# Varying a nanobody against replication factor A protein 3

The starting design is a nanobody that sits against the strands and neighbouring loops of replication factor A protein 3 from Metschnikowiaceae. All structures and binding outcomes described here are computed, and none has been measured.

Target sequence: MDGASVRVLASTIKDFGGRVVRVVGSVENIDFGSNTATINADGPIQVILNGGEDLEVGKIFEIIGKVSASDYKIHFYSSTRFSDNTNLELHNKLAAFVPKVPELFY

Starting binder sequence: QLQLVESGGGLVQAGGSMRLSCAASGFTDIVEMGWHRQAPGKQRELVAKIGKDGTAYDDSVKGRFTISRDNTKNTVYLQMNSLKVEDTAVYYCAAVVVRDDVVSKYWGQGTQVTVSS

Folding the sequences together gives this model.
């Protein structure tokens, strides 16, 4: 099994149900009562947390996780903190382009 | 056993260069390797990564740092040029492994890089 992950946005995530994906975005909120976080990747994406996450509201992370086929929330596997200087606009543009030509980006 | 072994850290003067190495042993299914750093009082952040889809760099190191991998994919390097005092940190090697749709991340012990003015 190839472990390569495609990058997704809020607008493209429904094409990847059941798959491991990456999202790069800012953390908008963390709901500790429901154990979820909202990541802004050109729109909101819900992430189901699994404990041990080091997310921080207002900061930029890359999150790897598996997309639920039923509600398109991401089940958390791993996160990587990016610096505050990260060009999110560029990341969003590249992510929107990849699902349209997947053969060129695998 | 599974190991990431870092080497190459130390003291260097601003404007200087340094090369870090990270040897991975015992791993199967590595999809990505990279370098992260933790400066005093800050959280660990990505510096550079390399995988099947190419490389990515933090904006603060673009043009100064280069990540590379040897042909066996067992060792990755970080060439750091034009070093600044702000690059002072503990540098950690990381490996991302995907097996049966489960993602795991492994870390090395860290190596100190100190840039003096």
């Amino acid at each position: 099994m190839d472990g390569a992950s495609v990058r997704v946005l809020a607008s493209t995530i429904k094409d990847f149900g059941g798959r491991v994906v990456r999202v790069v975005g800012s953390v908008e909120n963390i709901d500790f009562g429901s154990n979820t976080a909202t990541i802004n990747a050109d729109g909101p994406i819900q992430v189901i947390l699994n404990g041990g996450e080091d997310l921080e509201v207002g900061k930029i992370f890359e999150i790897i996780g598996k997309v639920s086929a039923s509600d398109y929330k991401i089940h958390f596997y791993s996160s990587t903190r990016f610096s505050d200087n990260t060009n999110l606009e560029l990341h969003n543009k590249l992510a929107a382009f990849v699902p349209k030509v997947p053969e060129l980006f695998y | 056993q599974l190991q990431l072994v870092e080497s190459g850290g130390g003291l260097v003067q601003a404007g200087g260069s340094m090369r870090l190495s990270c040897a991975a042993s015992g791993f199967t299914d590595i999809v990505e390797m990279g370098w992260h750093r933790q400066a005093p009082g800050k959280q660990r952040e990505l510096v550079a990564k390399i995988g099947k889809d190419g490389t990515a760099y933090d904006d603060s190191v673009k043009g100064r740092f280069t990540i590379s991998r040897d042909n066996t994919k067992n060792t990755v390097y970080l060439q750091m040029n034009s070093l600044k005092v702000e690059d002072t940190a503990v540098y950690y090697c990381a490996a991302v492994v995907v097996r049966d749709d489960v993602v795991s991340k492994y870390w090395g012990q860290g190596t100190q890089v100190t840039v003096s003015s």

The binder's framework lies along the target segment from T80 to S83. Binder L46 rests against target T80 and F82 and shares a backbone hydrogen bond with R81, whose side chain forms a salt bridge with binder E45. Binder H36 and Q43 add packing nearby.

The binding loops, CDR1 to CDR3, supply further charge pairs: binder E32, K49, K52 and D101 meet target R22, E62, D2 and K66, respectively. In CDR3, V103 covers target I64 and Y77, while K105 hydrogen-bonds to target S79 and T80.

Each step makes substitutions in the template, meaning the best design so far, and is compared with it.

## Step 1: D53T

With D53T in place, predicted binding falls sharply. Binder D53, in CDR2, only grazes target S5. Threonine removes its negative charge and adds a branch next to the backbone. The variant cannot be placed reliably on the target, and so slight an original contact does not explain the loss. The starting design remains the template.

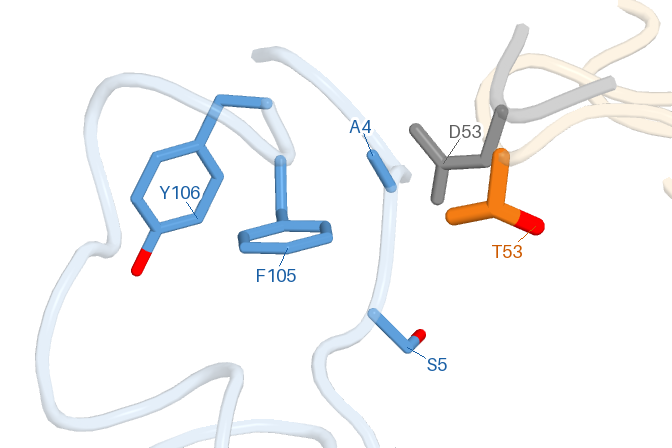
D53T laid onto the template's pose near target A4, S5 and Y106, with the old side chain gray, the new one orange and target residues blue. Throughout, dashed lines are the polar contacts of just the one model drawn; the text goes by what most predictions agree on, which may be fewer bonds.

## Step 2: K52L+V96L

The binder with K52L+V96L is a far weaker predicted hit than the template. In CDR2, K52 lies against target D2 and forms a salt bridge that leucine cannot make. In CDR3, V96 just reaches target I64, and leucine enlarges that nonpolar side chain. No dependable pose emerges. Losing the charge pair is a plausible cause, although this step alone cannot separate the substitutions. Neither is kept.

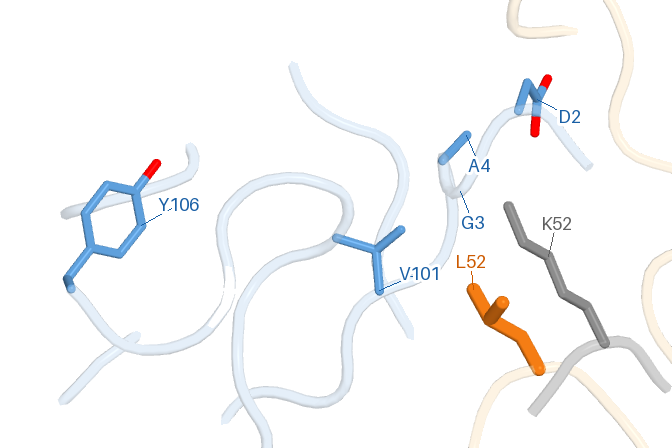
Binder K52L, shown with target D2, G3 and A4.

## Step 3: V98Q+D101Q

In the V98Q+D101Q variant, modelled recognition of the target is much poorer. Both positions lie in CDR3, where V98 has no lasting target contact and D101 makes a salt bridge with target K66 and a backbone hydrogen bond to Y77. Glutamine makes the first position polar and the second neutral. With the new pose uncertain, either could be responsible, and the template stands.

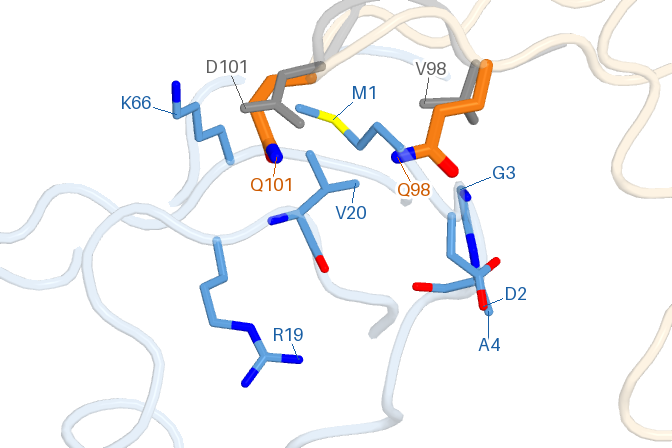
V98Q+D101Q overlaid on the template's pose, near target M1, V20 and K66.

## Step 4: K49E+K105Y

If K49E+K105Y is engineered into this binder, the target is expected to find it a much looser partner. Binder K49, in CDR2, pairs with target E62 but also sits near the positive R7 and R22, so reversing its charge exchanges one possible repulsion for another. Tyrosine at binder position 105 removes the amine available to the target's S79 backbone and T80. The variant has no trustworthy placement and is set aside.

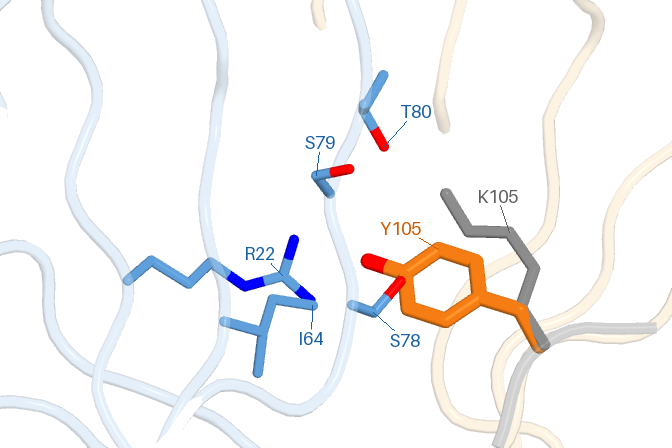
K105Y laid onto the template's pose, beside target S78, S79 and T80.

## Step 5: D101V+K105Q

The D101V+K105Q variant is predicted to bind the target far worse. Valine cannot continue the salt bridge from CDR3 to target K66. Glutamine can donate hydrogen bonds, but it is neutral and shorter than lysine, and may not reach target S79 and T80. There is no reliable pose to show which matters more, and the template is unchanged.

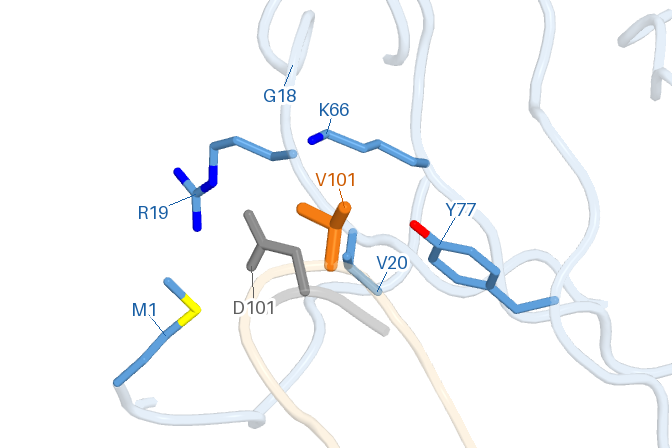
D101V superimposed on the template's pose, with target V20, K66 and Y77.

## Step 6: D53N

With D53N in place, computed binding drops steeply. Asparagine nearly preserves the shape of this CDR2 aspartate while removing its charge, yet the variant finds no convincing pose. Together with D53T, this suggests that the charge helps in the starting arrangement, though the faint contact with target S5 does not show how. The template retains D53.

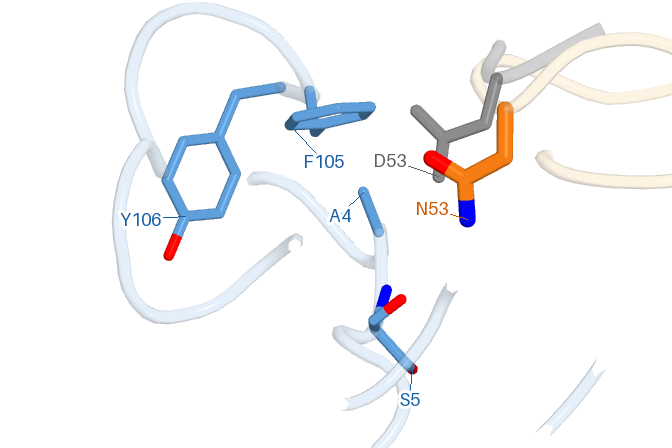
D53N laid onto the template's pose, near target A4, S5 and Y106.

## Step 7: V102I+K105T

The binder with V102I+K105T is modelled as a much weaker hit than the template. In CDR3, V102 merely brushes target Y77, and isoleucine adds a little bulk. Replacing K105 with threonine is more drastic, since its short side chain is unlikely to span the distance to target S79 and T80. That remains an inference from a paired change with an unresolved pose. Both substitutions are dropped.

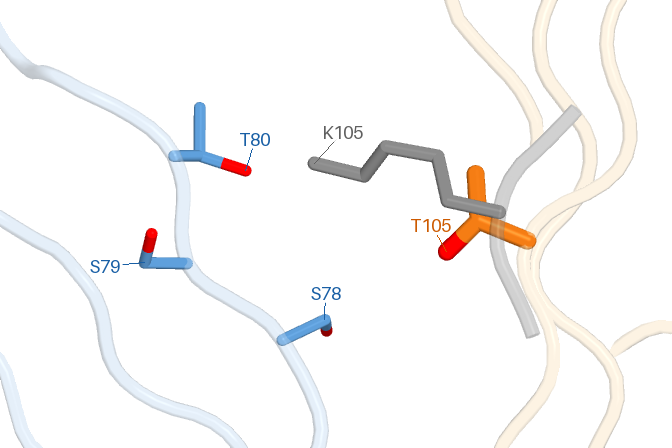
Binder K105T beside target S78, S79 and T80.

## Step 8: D101Y

In the D101Y variant, predicted recognition is far poorer. A large aromatic ring replaces the small CDR3 carboxylate that pairs with target K66, and the binder no longer has a well-defined placement. The lost charge, the added bulk or an altered loop shape could each contribute. The template keeps D101.

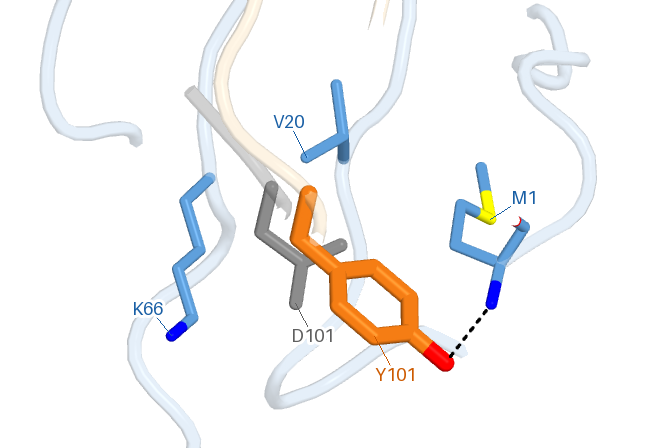
Binder D101Y with target M1, V20 and K66.

## Step 9: D100W

If D100W is introduced, the target is predicted to find the binder a looser partner, though the decline is smaller than in the preceding steps. Binder D100, in CDR3, makes no persistent target contact, and the tryptophan variant cannot be positioned with confidence. The contacts therefore leave this result unexplained, and the substitution is not retained.

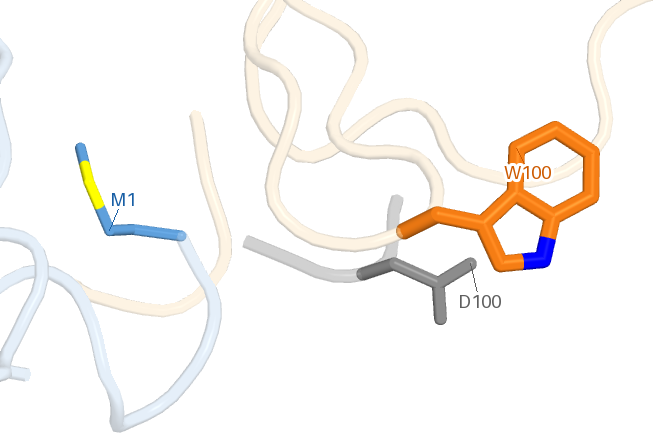
Binder D100W with target M1.

## Step 10: D53W+D101V

The D53W+D101V variant is predicted to bind about as well as the template. Where binder D53 only skims target S5, W53 lies against I64 and S78. Binder V101 gives up the aspartate's bonds to target K66 and Y77, and lightly touches N50.

The whole pose shifts. Binder K49 now meets target T80, binder T55 makes a backbone hydrogen bond to target R22, and binder D59 hydrogen-bonds to target H91. Target R22 loses both its salt bridge with binder E32 and its unfavorable closeness to binder K49. The gains appear to offset the losses, so neither replaced aspartate seems essential in this arrangement. Without a clear advantage, the template stays.

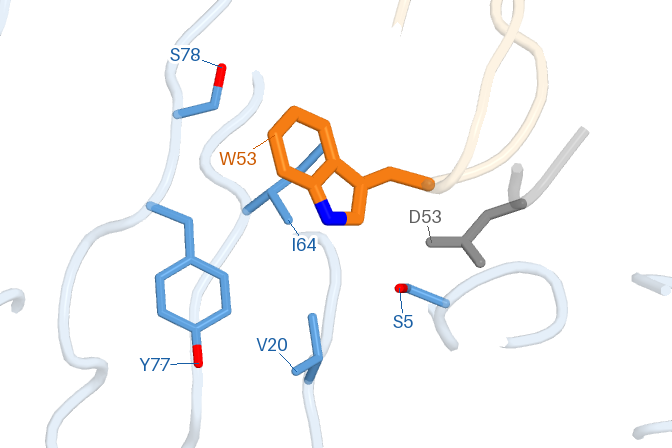
D53W with the old binder laid onto the new pose, showing target S5, I64, Y77 and S78.

## Step 11: V103L+K105Q

With V103L+K105Q in place, expected binding falls a long way. Leucine preserves the nonpolar character of binder V103, which rests on target I64 and Y77, while glutamine shortens and neutralizes the side chain bonded to target S79 and T80. No clear pose results. K105Q also appears in the loss at step 5, making it a suspect, but neither step isolates it. The pair is discarded.

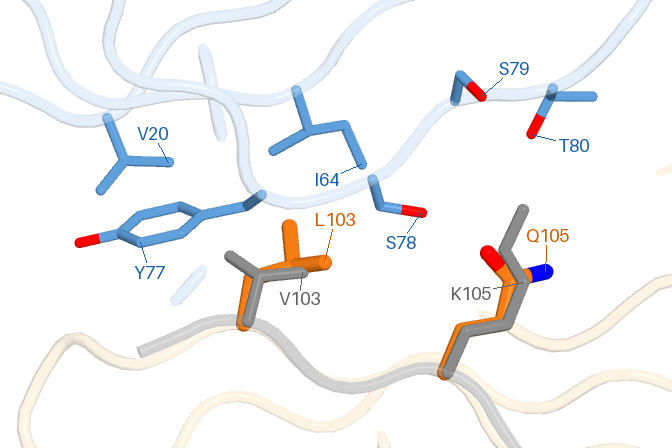
V103L+K105Q overlaid on the template's pose, with target I64, Y77, S79 and T80.

## Step 12: E32Q+K49S

The binder with E32Q+K49S is a far weaker computed hit. In the template, CDR1 E32 pairs with target R22, and CDR2 K49 with target E62, although each also lies near like charge. Neutralizing both removes the attractions along with the repulsions, and the placement becomes unreliable. This suggests that the charged cluster is helpful on balance, and the template retains it.

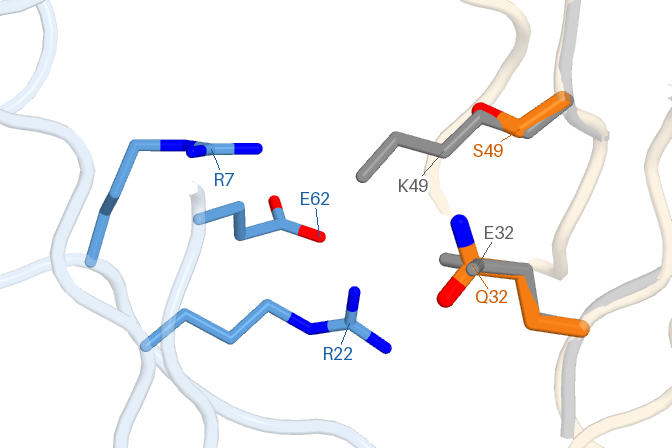
E32Q+K49S laid onto the template's pose, near target R7, R22 and E62.

## Step 13: V96L

In the V96L variant, predicted recognition of the target is better. Valine at this CDR3 position scarcely reaches target I64, whereas the longer leucine packs against it. The likely benefit is fuller burial of a nonpolar side chain on a target strand. Since V96L helps alone, the loss in step 2 points to K52L. The V96L variant becomes the template.

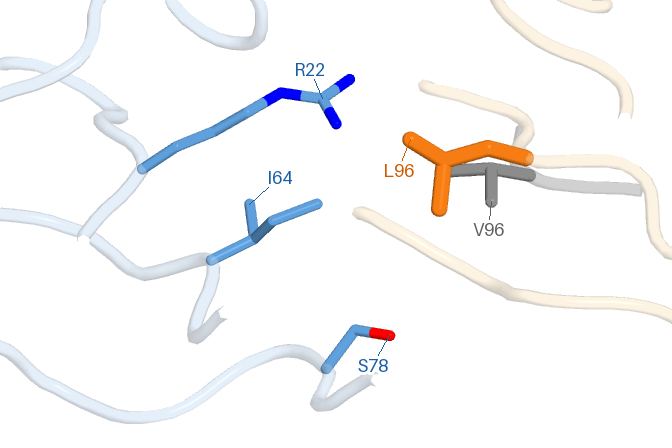
Binder V96L with target R22, I64 and S78.

## Step 14: K49N+T55I

If K49N+T55I is built into the new template, the target is expected to find it a far looser partner. In CDR2, asparagine removes the charge that pairs with target E62, while isoleucine replaces a threonine in marginal contact with target Y106. The pose is uncertain. The loss fits a useful role for binder K49, as in steps 4 and 12, but each involves a second substitution. Only V96L is carried forward.

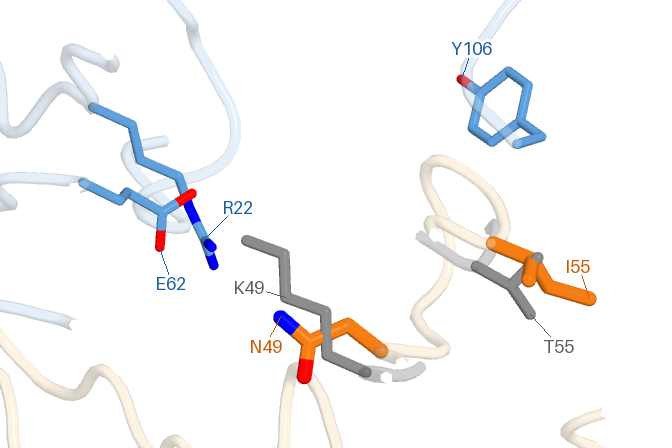
Binder K49N+T55I with target R22, E62 and Y106.

## Step 15: V31N+D101L

The V31N+D101L variant binds much worse in the prediction. Binder V31, in CDR1, has only a glancing contact with target D2, and in this template binder D101 makes a backbone hydrogen bond to target Y77. Leucine could disturb that bond by changing the shape of CDR3, but without a credible pose the cause is unsettled. Neither substitution is adopted.

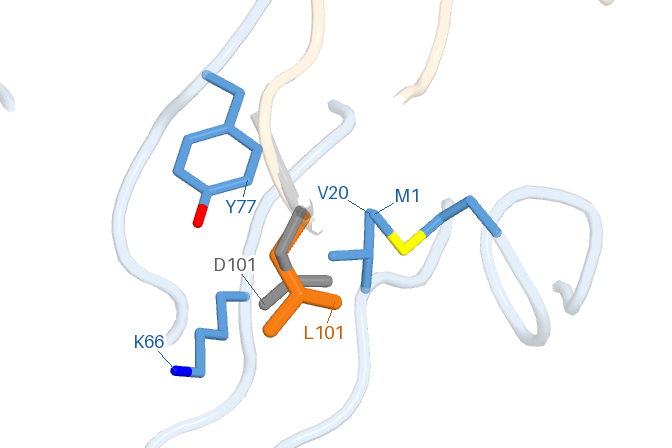
Binder D101L among target M1, V20, K66 and Y77.

## Step 16: A56S+K105D

With A56S+K105D in place, modelled binding falls heavily. Serine adds a hydroxyl where the CDR2 alanine sits against target Y106. Aspartate shortens binder position 105, reverses its charge and cannot donate lysine's hydrogen bonds to target S79 and T80. Both changes could be harmful, and the variant has no secure pose to distinguish them. The template stands.

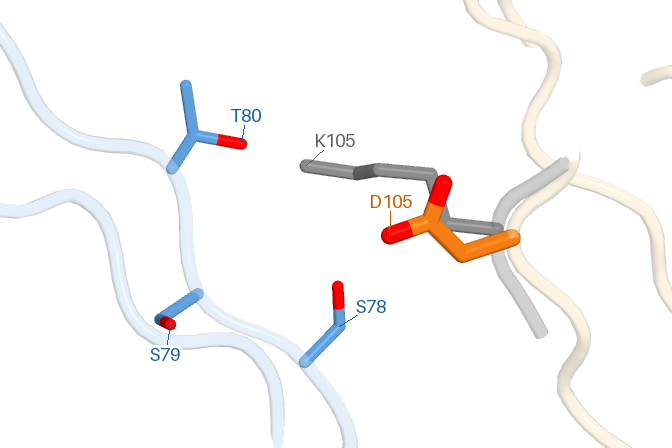
K105D superimposed on the template's pose, beside target S78, S79 and T80.

## Step 17: K52T+D58H

The binder with K52T+D58H is predicted to be a much weaker hit. In this template, binder K52 makes only slight contact with target D2, while binder D58 hydrogen-bonds to target S83. Threonine removes a positive charge from CDR2, and the bulkier histidine may not reproduce aspartate's bonding geometry. The placement is too doubtful to assign a cause, and both are left out.

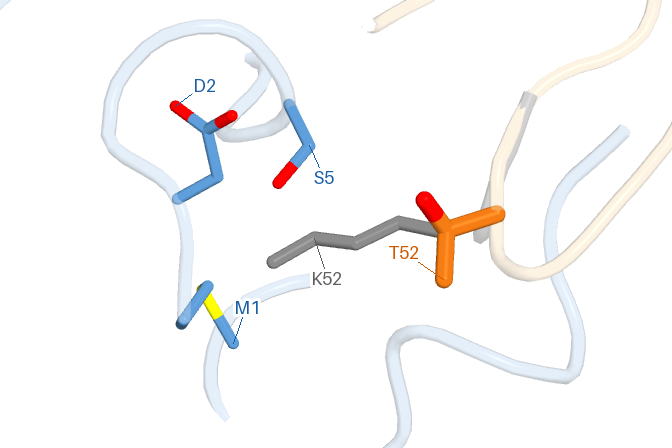
K52T laid onto the template's pose, near target M1, D2 and S5.

## Step 18: D29N+V103L

In the D29N+V103L variant, computed recognition is better. Binder position 29, in CDR1, has no consistent target contact before or after. In CDR3, L103 keeps valine's packing against target I64 and Y77 and also reaches M1. Binder V98 now settles against target M1 and binder V102 against target Y77, while binder D101 loses its backbone hydrogen bond to that tyrosine.

Broader nonpolar packing is the likeliest explanation, although a contribution from D29N cannot be excluded. Both substitutions join V96L in the template.

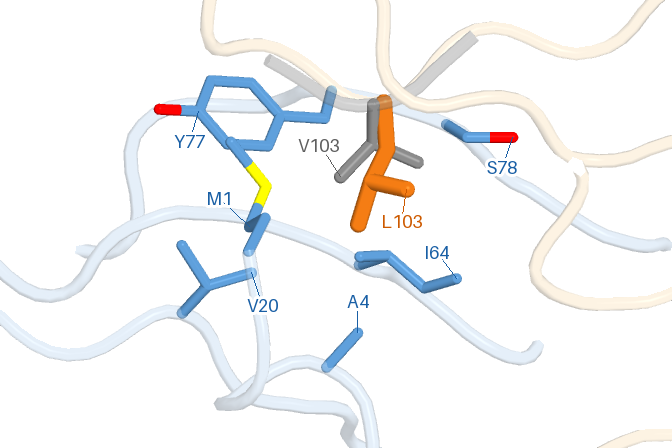
Binder V103L with target M1, I64 and Y77.

## Step 19: K105R

If K105R is engineered into this template, the target is predicted to find it a much looser partner. Arginine keeps the positive charge and the hydrogen bond to target T80, but loses the bond to the S79 backbone. Binder H36 gains packing against target T80, while binder V102 loses its packing against target Y77. Charge alone therefore seems insufficient: lysine's compact amine probably fits beside this strand better than arginine's broad, flat guanidinium group. The template keeps K105.

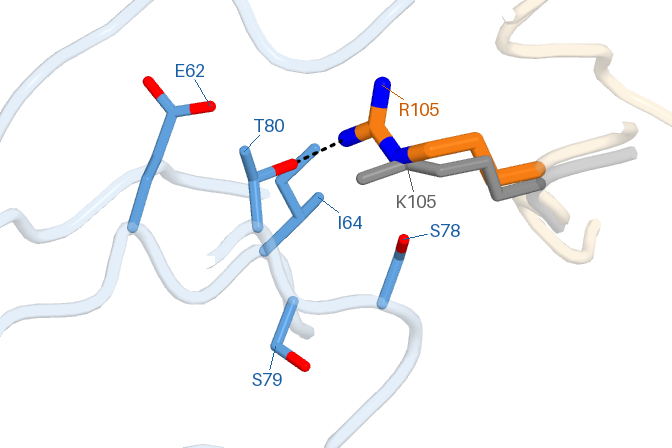
Binder K105R with target S78, S79 and T80.

## The resulting design

The best design in the series is the template from step 18, carrying D29N+V96L+V103L. It is predicted to bind far better than the starting design, and its interface is modelled with confidence.

Final binder sequence: QLQLVESGGGLVQAGGSMRLSCAASGFTNIVEMGWHRQAPGKQRELVAKIGKDGTAYDDSVKGRFTISRDNTKNTVYLQMNSLKVEDTAVYYCAALVVRDDVLSKYWGQGTQVTVSS

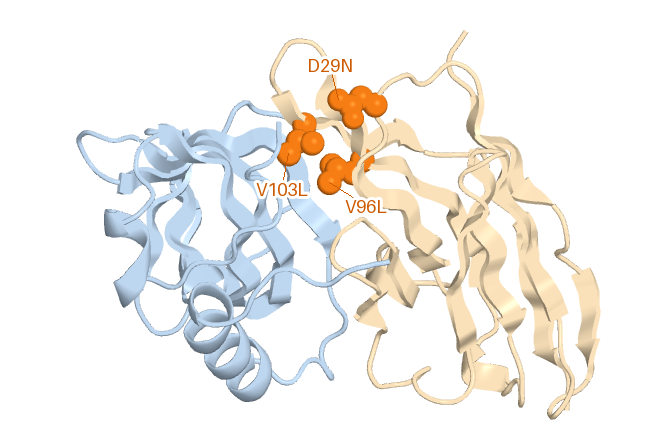
The whole final complex, with the target pale blue, the binder pale orange and side chains that differ from the start as orange spheres.

## What this target wants from a binder

The predictions favor nonpolar CDR3 side chains over target I64, Y77 and M1. Leucine at binder position 96 has the clearest support. Leucine at 103, favored together with D29N, extends the patch alongside V98 and V102.

Beside that patch, the models favor lysine at binder position 105, bonded to target S79 and T80. Every variant replacing it fares much worse, although only arginine is tested alone. The preferred design also pairs an acidic binder E32 with target R22 and a basic binder K49 with target E62, while binder D53 and D58 hydrogen-bond to target S5 and S83. Framework Q43, E45 and L46 cover target T80 to S83, but no step tests them.

The predictions argue against stripping the charges from binder E32 and K49, placing leucine at 52, threonine or asparagine at 53, tryptophan at 100 or tyrosine at 101. They favor modestly larger nonpolar side chains facing target I64, with the neighbouring lysine's hydrogen bonds preserved.